Side-chain substitutions in an antibody Fv modelled against a DUF1508 protein

The starting design is an antibody Fv that sits across the strands and an adjoining loop of a DUF1508 domain-containing protein from Burkholderiales. All structures and outcomes here are computed predictions, untested by experiment. Residues are numbered sequentially along each chain, and those marked VH or VL belong to the binder.

Target sequence: MIVRFNIDPFEDGQFEYRVTHEGEDLFADAGLSGIEECIAAATDGLGRDAVAAEVAYKGIVSGTYALASLALVSAQIAEHALQTTTAIEEVSHTRDADS

Starting design: VH: QVQLVQSGAEVKKPGSSVKVSCKASGGNFRSSTIGWVRQAPGQGLEWVGSVLPILSTTNYARKFQGRVTITADKSSNIAYMELTSLRFEDTAVYYCAREKLVTVRTGGRYIGEVMDVWGQGTTVTVSS VL: QSALTQPPSASGSPGQSVTISCTGTYNGGRRLNPVSWYQQHAGKVPKLMIFEVNKRPSGVPDRFSGSKSGNTASLTVSGLQAEDEADYYCSSGGNPHTPIVFGGGTKLTVL

The predicted pose of the binder on its target:
């Protein structure tokens, strides 16, 4: 089974996550210090029936990762999520400026 | 409409084990966290633990870690709580309840779980 | 781990208002503090009355209200009626790494 980690900014430079499957919220937490901490906490909350997670930051999907990758390379996954969202937002900002 | 129906009363000896069932009907059992709460005679509510069936994720109160096992059978929509090495102070009514995620307000989120649907309770009596 | 403290009892006459307090550790930095309130009549199952500090589930009368100030949540029952006589529990927590915690309960007596 593949779940989705939905990571979003929270108050005062903190972050929140929601783990979802087929549009339903399974579990969540808030007040985390960064995207990597959200990935780590969400991964630690997974049971043995999950095999992978799709990672989304601010609604933008950056990849789908096996459970082992979520545990071992969470920092790289977090950086990629941030870079992917930043790049998409830059494209959107450029389009708004051209209109 | 979600309903939770529990197994019948049990009388157990000290040192034995009990396994209480909680059958869900209605709603989406697979995605719903099922929690367990007990209440000793004349006492308050005490959270025991929970299971999220779709992930097989469990969470146990520290007091019960090592003695409790909570499981779910997704094919039958039944959650189970097993408590081992029973003591006289484990005599209580054991409830299952659906734990639902709650969030608040535009611009910020408060995250926690509430028990919005409860089973009828199962009386477990530990006596010699 | 957080602890929630309630008075063991409260009372009021019909038509009056009664407030039940729930005091716990709500330390800053995280939003850890959705507080819920449960009603339990003698011999009955608990019923959710208030969630997210001040919200009522469908079917709960608006004379039940909740509030929070600092580390204290409050349940207020206005227009007190005989059927409000019950035990009341506050609760907080409930995520993968935070157990749900109940207060010790308050027995509300209608005089």
């Amino acid at each position: 089974m593949i779940v989705r980690f939905n990571i979003d900014p929270f108050e005062d430079g903190q972050f929140e996550y929601r783990v979802t499957h087929e549009g339903e919220d399974l579990f969540a937490d808030a007040g985390l210090s960064g995207i990597e901490e959200c990935i780590a906490a969400a991964t630690d909350g997974l049971g043995r029936d999950a095999v992978a997670a799709e990672v989304a930051y601010k609604g933008i999907v950056s990849g789908t990762y096996a459970l082992a990758s979520l545990a071992l390379v969470s920092a790289q996954i977090a950086e990629h999520a941030l870079q992917t969202t930043t790049a998409i937002e830059e494209v959107s900002h450029t389009r708004d400026a051209d209109s | 409409q979600v309903q939770l129906v529990q197994s019948g009363a049990e009388v157990k000896k000290p040192g034995s084990s009990v396994k209480v069932s909680c059958k869900a009907s209605g709603g989406n059992f697979r995605s719903s966290t099922i929690g367990w709460v007990r209440q000793a005679p004349g006492q308050g509510l005490e959270w025991v633990g929970s299971v999220l069936p779709i992930l097989s994720t469990t969470n146990y109160a520290r007091k019960f870690q090592g003695r409790v096992t909570i499981t779910a059978d997704k094919s039958s929509n039944i959650a189970y709580m097993e408590l081992t090495s029973l003591r006289f102070e484990d005599t209580a009514v054991y409830y299952c309840a659906r734990e639902k995620l709650v969030t608040v307000r535009t611009g910020g989120r408060y995250i926690g779980e509430v028990m919005d649907v409860w089973g009828q309770g199962t009386t477990v009596t530990v006596s010699s | 781990q957080s602890a929630l403290t309630q008075p063991p009892s409260a009372s009021g006459s019909p038509g009056q208002s009664v407030t039940i307090s729930c005091t716990g550790t709500y330390n800053g930095g995280r939003r850890l503090n959705p507080v819920s309130w449960y009603q339990q009549h003698a011999g009955k199952v608990p019923k959710l009355m208030i969630f997210e500090v001040n919200k009522r589930p469908s079917g709960v009368p608006d004379r039940f209200s909740g509030s929070k100030s600092g580390n204290t949540a409050s349940l207020t029952v206005s227009g007190l009626q005989a059927e409000d006589e019950a035990d009341y529990y506050c609760s907080s927590g409930g995520n993968p790494h935070t157990p749900i915690v109940f207060g010790g309960g308050t027995k509300l007596t209608v005089l």

In CDR-H2, VH Leu52, Ile54 and Leu55 cover a hydrophobic patch around target Leu26. VH Ser56, Thr57 and Lys74 make polar contacts with the target segment from Gly45 to Asp49. VH Leu101 and VL Pro96 lie against target Phe27, while VH Arg109 and VL Arg30 form salt bridges with target Glu16 and Asp29, respectively. Each step is compared with the working design, the best so far.

Step 1, VH Arg109→Gly + VL Leu32→Tyr + VL Pro96→Ile, is strongly favored by the calculation and becomes the working design. VH Gly109 trades the salt bridge to target Glu16 for a backbone hydrogen bond. VL Tyr32 reaches target Phe10 and hydrogen-bonds to Glu11, where leucine had no steady contact, and VL Ile96 stays on target Phe27. VH Arg105 now pairs with target Glu11, and VH Tyr110 rests on target Arg18 and Ala28. Removing the long arginine may let CDR-H3 settle, though no substitution can be credited alone.

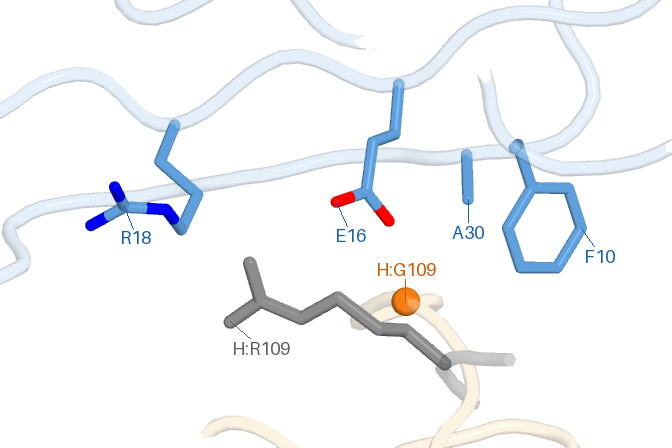
VH Arg109→Gly near target Phe10, Glu16, Arg18 and Ala30, with old side chains gray, new ones orange and target residues blue. The close-ups each come from a single predicted structure, whose polar contacts are dashed; a bond that most other predictions lack is treated as absent in the text.

With VH Gly109→Tyr + VH Tyr110→Pro + VL Arg30→Tyr, step 2 is predicted to bind more weakly. The new tyrosines touch target Phe10 and Leu32, but the bond to target Glu16 and the salt bridge to Asp29 disappear. Proline lacks an amide hydrogen, and VH Pro110 loses the backbone bond to target Ala30. The added packing apparently cannot replace these polar interactions.

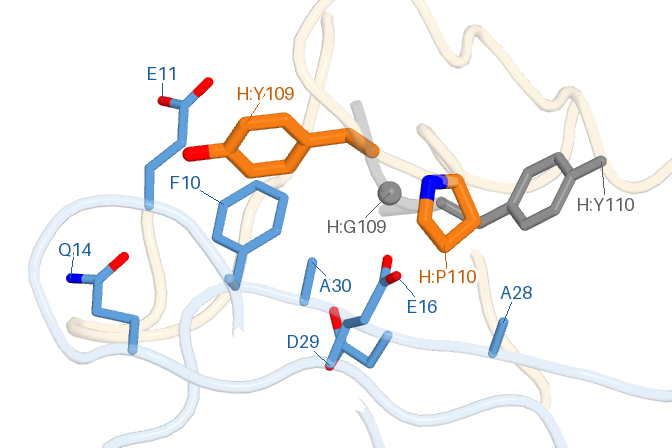
VH Tyr110→Pro and Gly109→Tyr near target Phe10, Glu16, Ala28 and Ala30.

Step 3, VH Leu52→Val + VH Ile54→Leu + VH Ser56→Glu, is strongly disfavored. The shorter VH Val52 leaves target Phe27 and only grazes Leu26, while VH Leu54 loses target Met1. VH Glu56 puts a negative charge beside target Asp49, where serine made a hydrogen bond. Looser packing and repulsion probably both contribute.

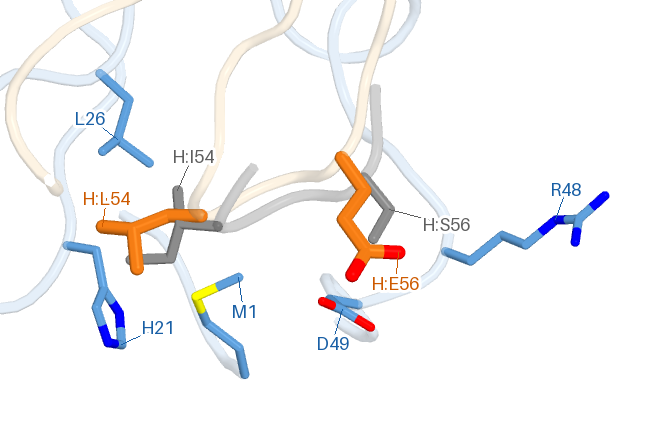
VH Ile54→Leu and Ser56→Glu with target Met1, His21, Leu26 and Asp49.

For step 4, VH Thr57→Met + VH Gly109→Val + VH Ile111→Thr, predicted binding is much weaker. Without a hydroxyl, VH Met57 cannot keep the hydrogen bonds to the backbone of target Gly45 and Gly47. VH Val109 and Thr111 add packing on the target strands, but VH Leu55 and Tyr110 lose their backbone bonds to target Arg48 and Ala30, a likely further cost.

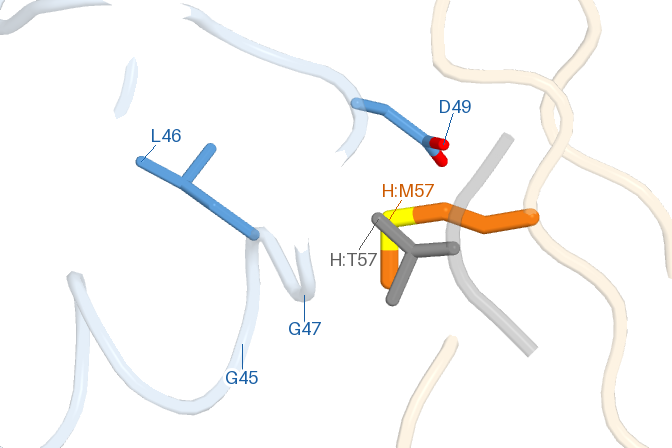
VH Thr57→Met beside target Gly45, Leu46, Gly47 and Asp49.

Step 5 combines VH Ser31→Thr + VH Leu52→Phe + VH Arg105→Pro, and the calculation strongly disfavors it. No reliable pose emerges, so the new contacts are unknown. Previously, VH Ser31 hydrogen-bonded to target Glu24, VH Leu52 fitted against target Leu26 and Phe27, and VH Arg105 paired with target Glu11.

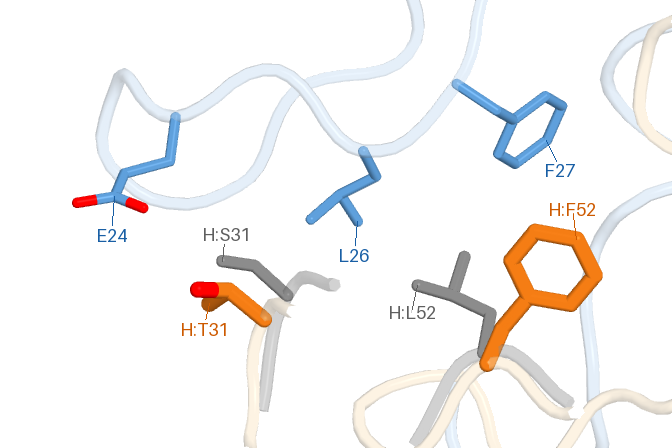
VH Ser31→Thr and Leu52→Phe with target Glu24, Leu26 and Phe27.

In step 6, VH Leu52→Phe + VH Thr57→Met + VL Ile96→Asp is predicted to bind far more weakly. Placement is again uncertain. Aspartate would be a poor partner for the ring of target Phe27, and methionine removes the hydroxyl at VH 57. Both poorly defined complexes contain VH Phe52, which may be too bulky, although it is not tested alone.

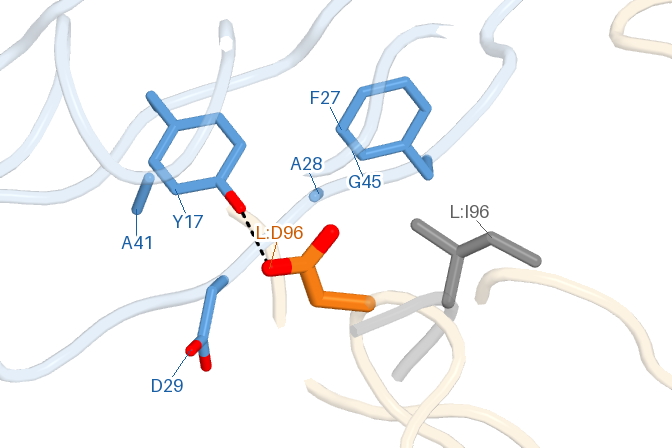
VL Ile96→Asp near target Tyr17, Phe27, Asp29 and Gly45.

Step 7, VH Leu55→Ile + VH Ser56→His + VH Ile111→Trp, is heavily disfavored. VH Ile55 keeps backbone bonding to the target loop but leaves target Met1 and Leu26. VH His56 touches target Asp49 without a hydrogen bond. VH Trp111 spreads over target Arg18 and Ala28 to Ala30, seemingly displacing VH Tyr110 from that surface.

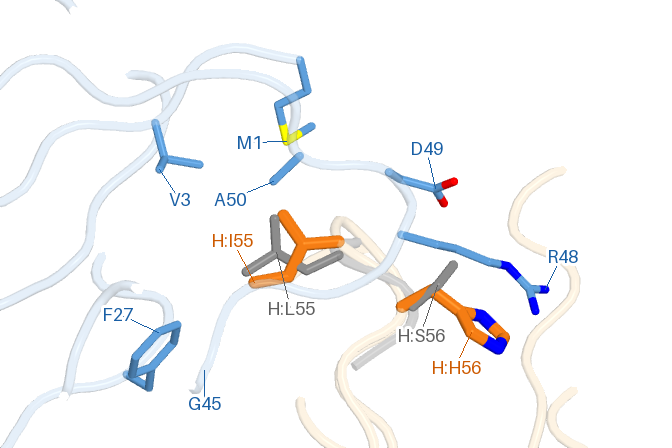
VH Leu55→Ile and Ser56→His with target Met1, Phe27, Arg48 and Asp49.

VH Pro53→Asn + VH Val104→Ala + VH Arg105→Leu, in step 8, gives much weaker predicted binding. None of the new residues holds a steady contact. Alanine no longer reaches target Phe10, leucine cannot form the salt bridge to target Glu11, and VH Tyr110 loses its backbone bond. CDR-H3 appears to loosen.

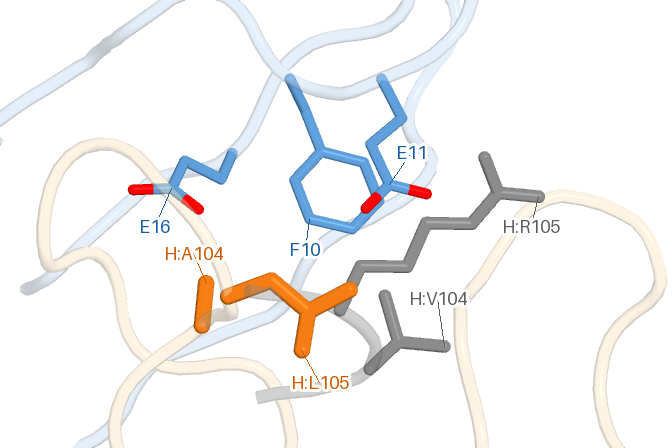
VH Arg105→Leu and Val104→Ala near target Phe10, Glu11 and Glu16, with the old binder laid onto the new pose.

The calculation disfavors step 9, VH Leu52→Ile + VL Tyr32→Ser + VL Ile96→Trp. VH Ile52 keeps target Phe27 but loses Leu26, and the small VL Ser32 gives up target Phe10 and Glu11. VL Trp96 extends from target Phe27 to Gly45, which apparently does not compensate.

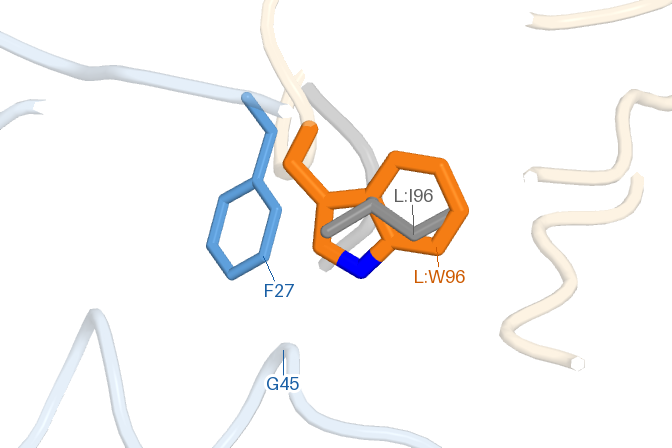
VL Ile96→Trp with target Phe27 and Gly45.

Step 10, VH Ser56→Ala + VH Arg105→Leu + VH Gly109→Ser, is predicted to bind much more weakly. The substitutions remove, respectively, the hydrogen bond to target Asp49, the salt bridge to Glu11 and the backbone bond to Glu16. VH Tyr110 also comes away. Together these losses plausibly outweigh new packing by VH Ile111 and VL Tyr32.

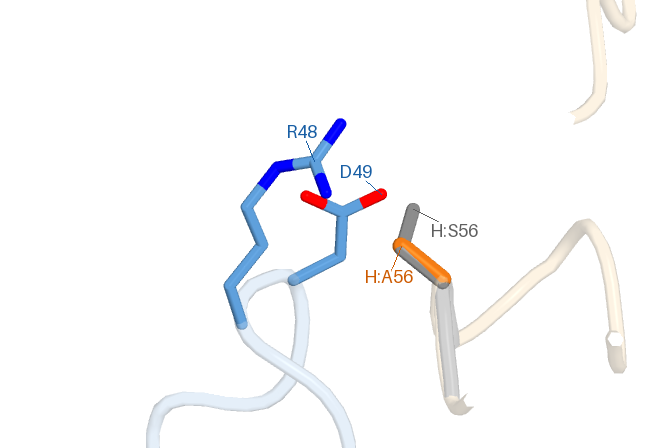
VH Ser56→Ala beside target Arg48 and Asp49.

In step 11, VH Ile54→Arg + VH Ile111→Ala + VL Arg31→Asn is disfavored. VH Arg54 stays on target Met1 and Leu26, hydrogen-bonds to His21 and forms a salt bridge with Glu24. The other two positions make only marginal contact before and after. The contacts do not explain this result.

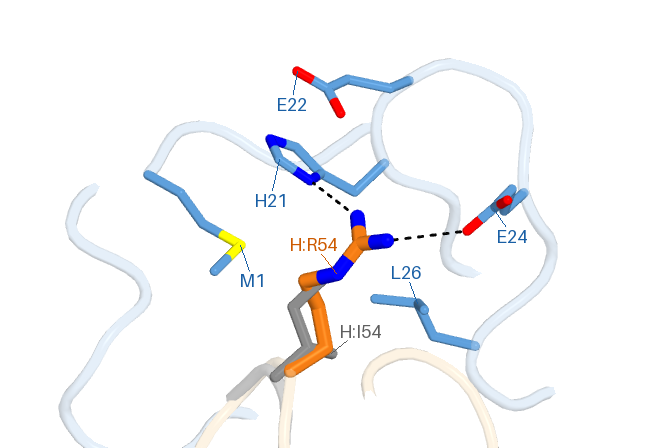
VH Ile54→Arg among target Met1, His21, Glu24 and Leu26.

Step 12, VH Ser56→Thr + VH Leu101→Asn + VH Gly108→Val + VH Tyr110→Lys, weakens predicted binding. VH Thr56 preserves the hydrogen bond to target Asp49, so the cost more likely lies in CDR-H3. There, the polar VH Asn101 gives up close packing on target Asp25 and Phe27, VH Val108 finds no steady partner, and VH Lys110 loses the tyrosine's packing and backbone bond.

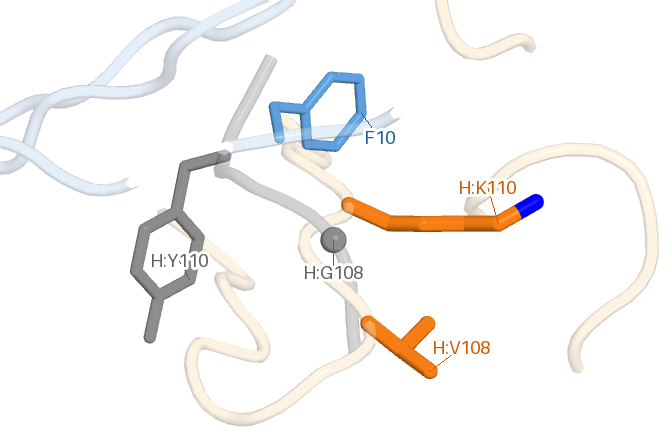
VH Tyr110→Lys and Gly108→Val near target Phe10, with the old binder laid onto the new pose.

With VH Leu55→Phe + VH Tyr110→Pro + VH Ile111→Thr, step 13 is disfavored. VH Phe55 covers more surface, including target Val3 and Ala50, and VH Thr111 meets target Glu16 and Ala30. However, the backbone bonds to target Arg48 and Ala30 vanish, as do hydrogen bonds to Glu24 and Asp49. The larger ring may push neighboring polar groups out of position.

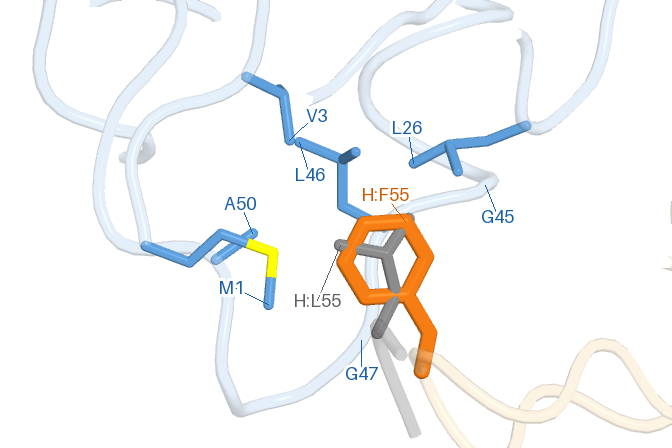
VH Leu55→Phe among target Met1, Val3, Leu26, Leu46 and Ala50.

Step 14, VH Gly112→Ser + VL His97→Val + VL Pro99→Gly, is predicted to bind more tightly and becomes the working design. Where histidine lay on target Ala41, VL Val97 packs against target Phe27 and Asp44, adding nonpolar cover to the ring. VL Asn95 gains a hydrogen bond to target Tyr17 and VH Leu55 a backbone bond to target Gly47, although VH Gly109 loses its bond to target Glu16. VH Ser112 and VL Gly99 have no steady contact but may alter loop shape.

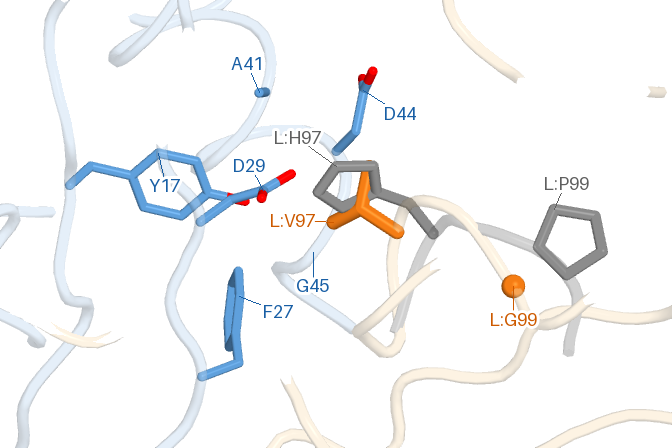
VL His97→Val and Pro99→Gly near target Tyr17, Phe27, Ala41 and Asp44.

VH Ser56→Gly + VL Arg30→Ile + VL Thr98→Leu, step 15, is strongly disfavored by the calculation. The binder cannot be placed reliably. It lacks both the hydroxyl that bonded to target Asp49 and the charge that paired with target Asp29, so it may have lost anchors on both chains.

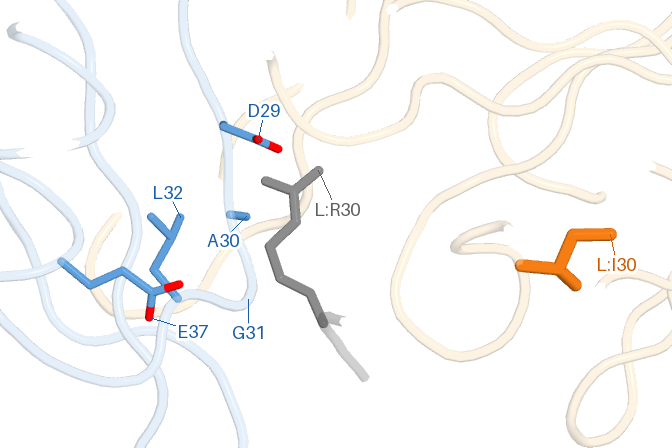
VL Arg30→Ile near target Asp29, Ala30 and Leu32, with the variant laid onto the earlier design's pose.

For step 16, VH Ser56→Val + VH Glu113→Ser + VL Tyr32→Ser + VL Thr98→His, much weaker binding is predicted. VH Val56 cannot hydrogen-bond to target Asp49, VL Ser32 leaves target Phe10, and VH Ser113 drops a marginal contact. VL His98 gains a hydrogen bond to target Asp29, but VL Asn95 loses its bond to target Tyr17, and the losses appear to dominate.

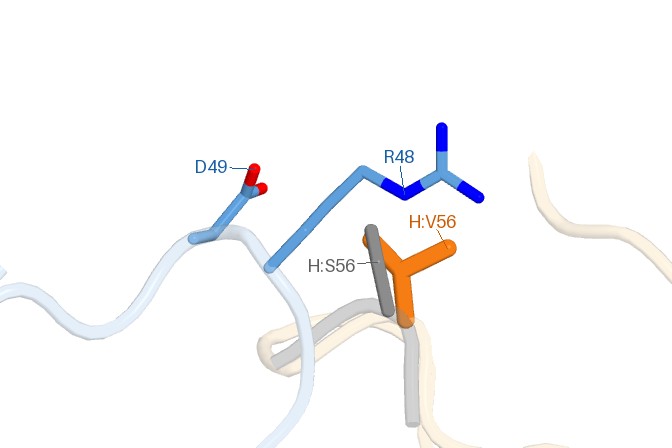
VH Ser56→Val beside target Arg48 and Asp49.

Step 17, VH Thr57→Ser + VH Val102→Tyr + VH Gly107→Asp + VL Gly28→Glu, is favored and becomes the working design. VH Ser57 retains the hydrogen bonds to the backbone of target Gly45 and Gly47, suggesting that the hydroxyl matters more than threonine's methyl group. The other new residues make no steady contact. Any benefit may be indirect, since VH Thr103 gains a hydrogen bond to target Asp25 and VH Leu52 regains target Leu26.

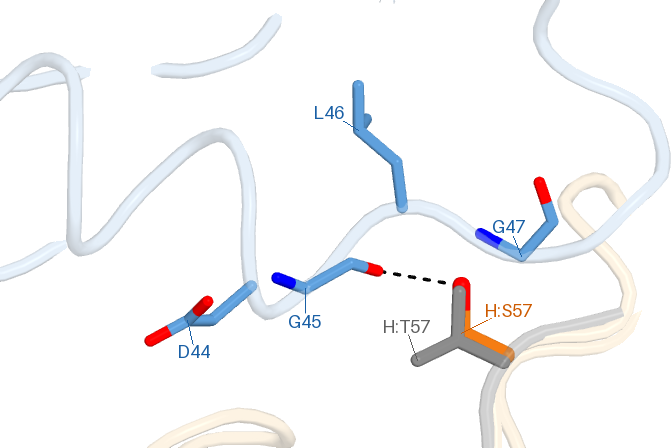
VH Thr57→Ser beside target Asp44, Gly45, Leu46 and Gly47.

In step 18, VH Pro53→Leu + VH Ser56→Glu + VH Arg105→Tyr + VL Tyr32→Ile is predicted to bind far more weakly. VH Glu56 pairs with target Arg48 but again sits near the like-charged Asp49. VH Tyr105 removes a positive charge from beside target Arg18, yet VH Leu53 and VL Ile32 lose their contacts. The pose shifts and CDR-H2 loses packing on target Leu26 and Phe27, probably a major cost.

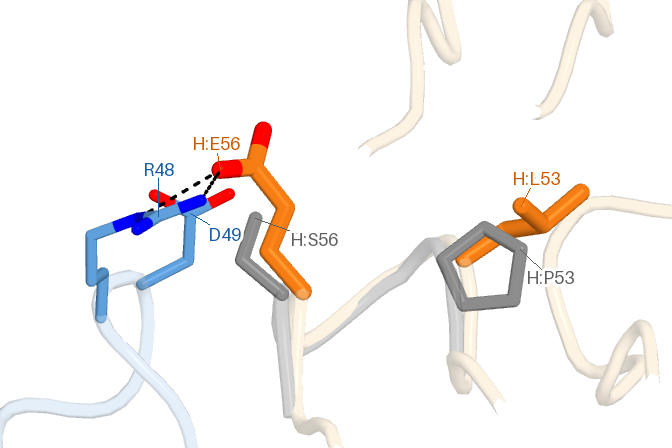
VH Ser56→Glu and Pro53→Leu near target Arg48 and Asp49.

The best design overall comes from step 17 and carries the substitutions of steps 1, 14 and 17. It has a confidently modelled interface and is predicted to bind much more tightly than the starting design.

Final design: VH: QVQLVQSGAEVKKPGSSVKVSCKASGGNFRSSTIGWVRQAPGQGLEWVGSVLPILSSTNYARKFQGRVTITADKSSNIAYMELTSLRFEDTAVYYCAREKLYTVRTDGGYISEVMDVWGQGTTVTVSS VL: QSALTQPPSASGSPGQSVTISCTGTYNEGRRYNPVSWYQQHAGKVPKLMIFEVNKRPSGVPDRFSGSKSGNTASLTVSGLQAEDEADYYCSSGGNIVTGIVFGGGTKLTVL

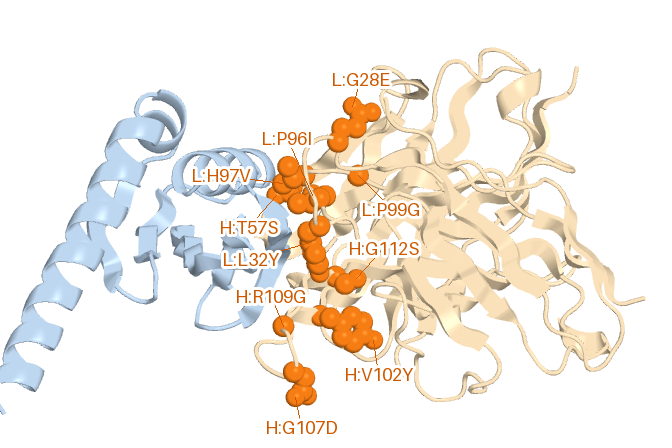
The final complex, with the target pale blue, the binder pale orange and side chains that differ from the start as orange spheres.

Because substitutions come in groups, preferences at single positions remain inferences. The predictions favor aliphatic cover for target Leu26 and Phe27, supplied by VH Leu52, Ile54, Leu55 and Leu101 and by VL Ile96 and Val97. They also favor small hydroxyl side chains at VH 56 and 57, facing target Asp49 and the backbone of Gly45 and Gly47. Across the strands, the favored designs have glycine at VH 109, tyrosine at VL 32 against target Phe10, and arginine at VL 30 paired with target Asp29. Polar support comes from VH Asn28 and Ser31 at target Glu24, VH Thr103 at target Asp25, VH Lys74 at target Asp49 and VL Asn95 at target Tyr17.

The predictions argue against an acidic residue at VH 56, loss of either CDR-H2 hydroxyl, aromatic bulk at VH 52 or 55, and small polar or charged replacements around target Phe27. Designs that replace VH Arg105 or Tyr110 are also disfavored, although the former's salt bridge and the latter's contacts do not persist in the final model. In general, the calculation does not favor extra packing that comes at the expense of the hydrogen bonds around the hydrophobic patch.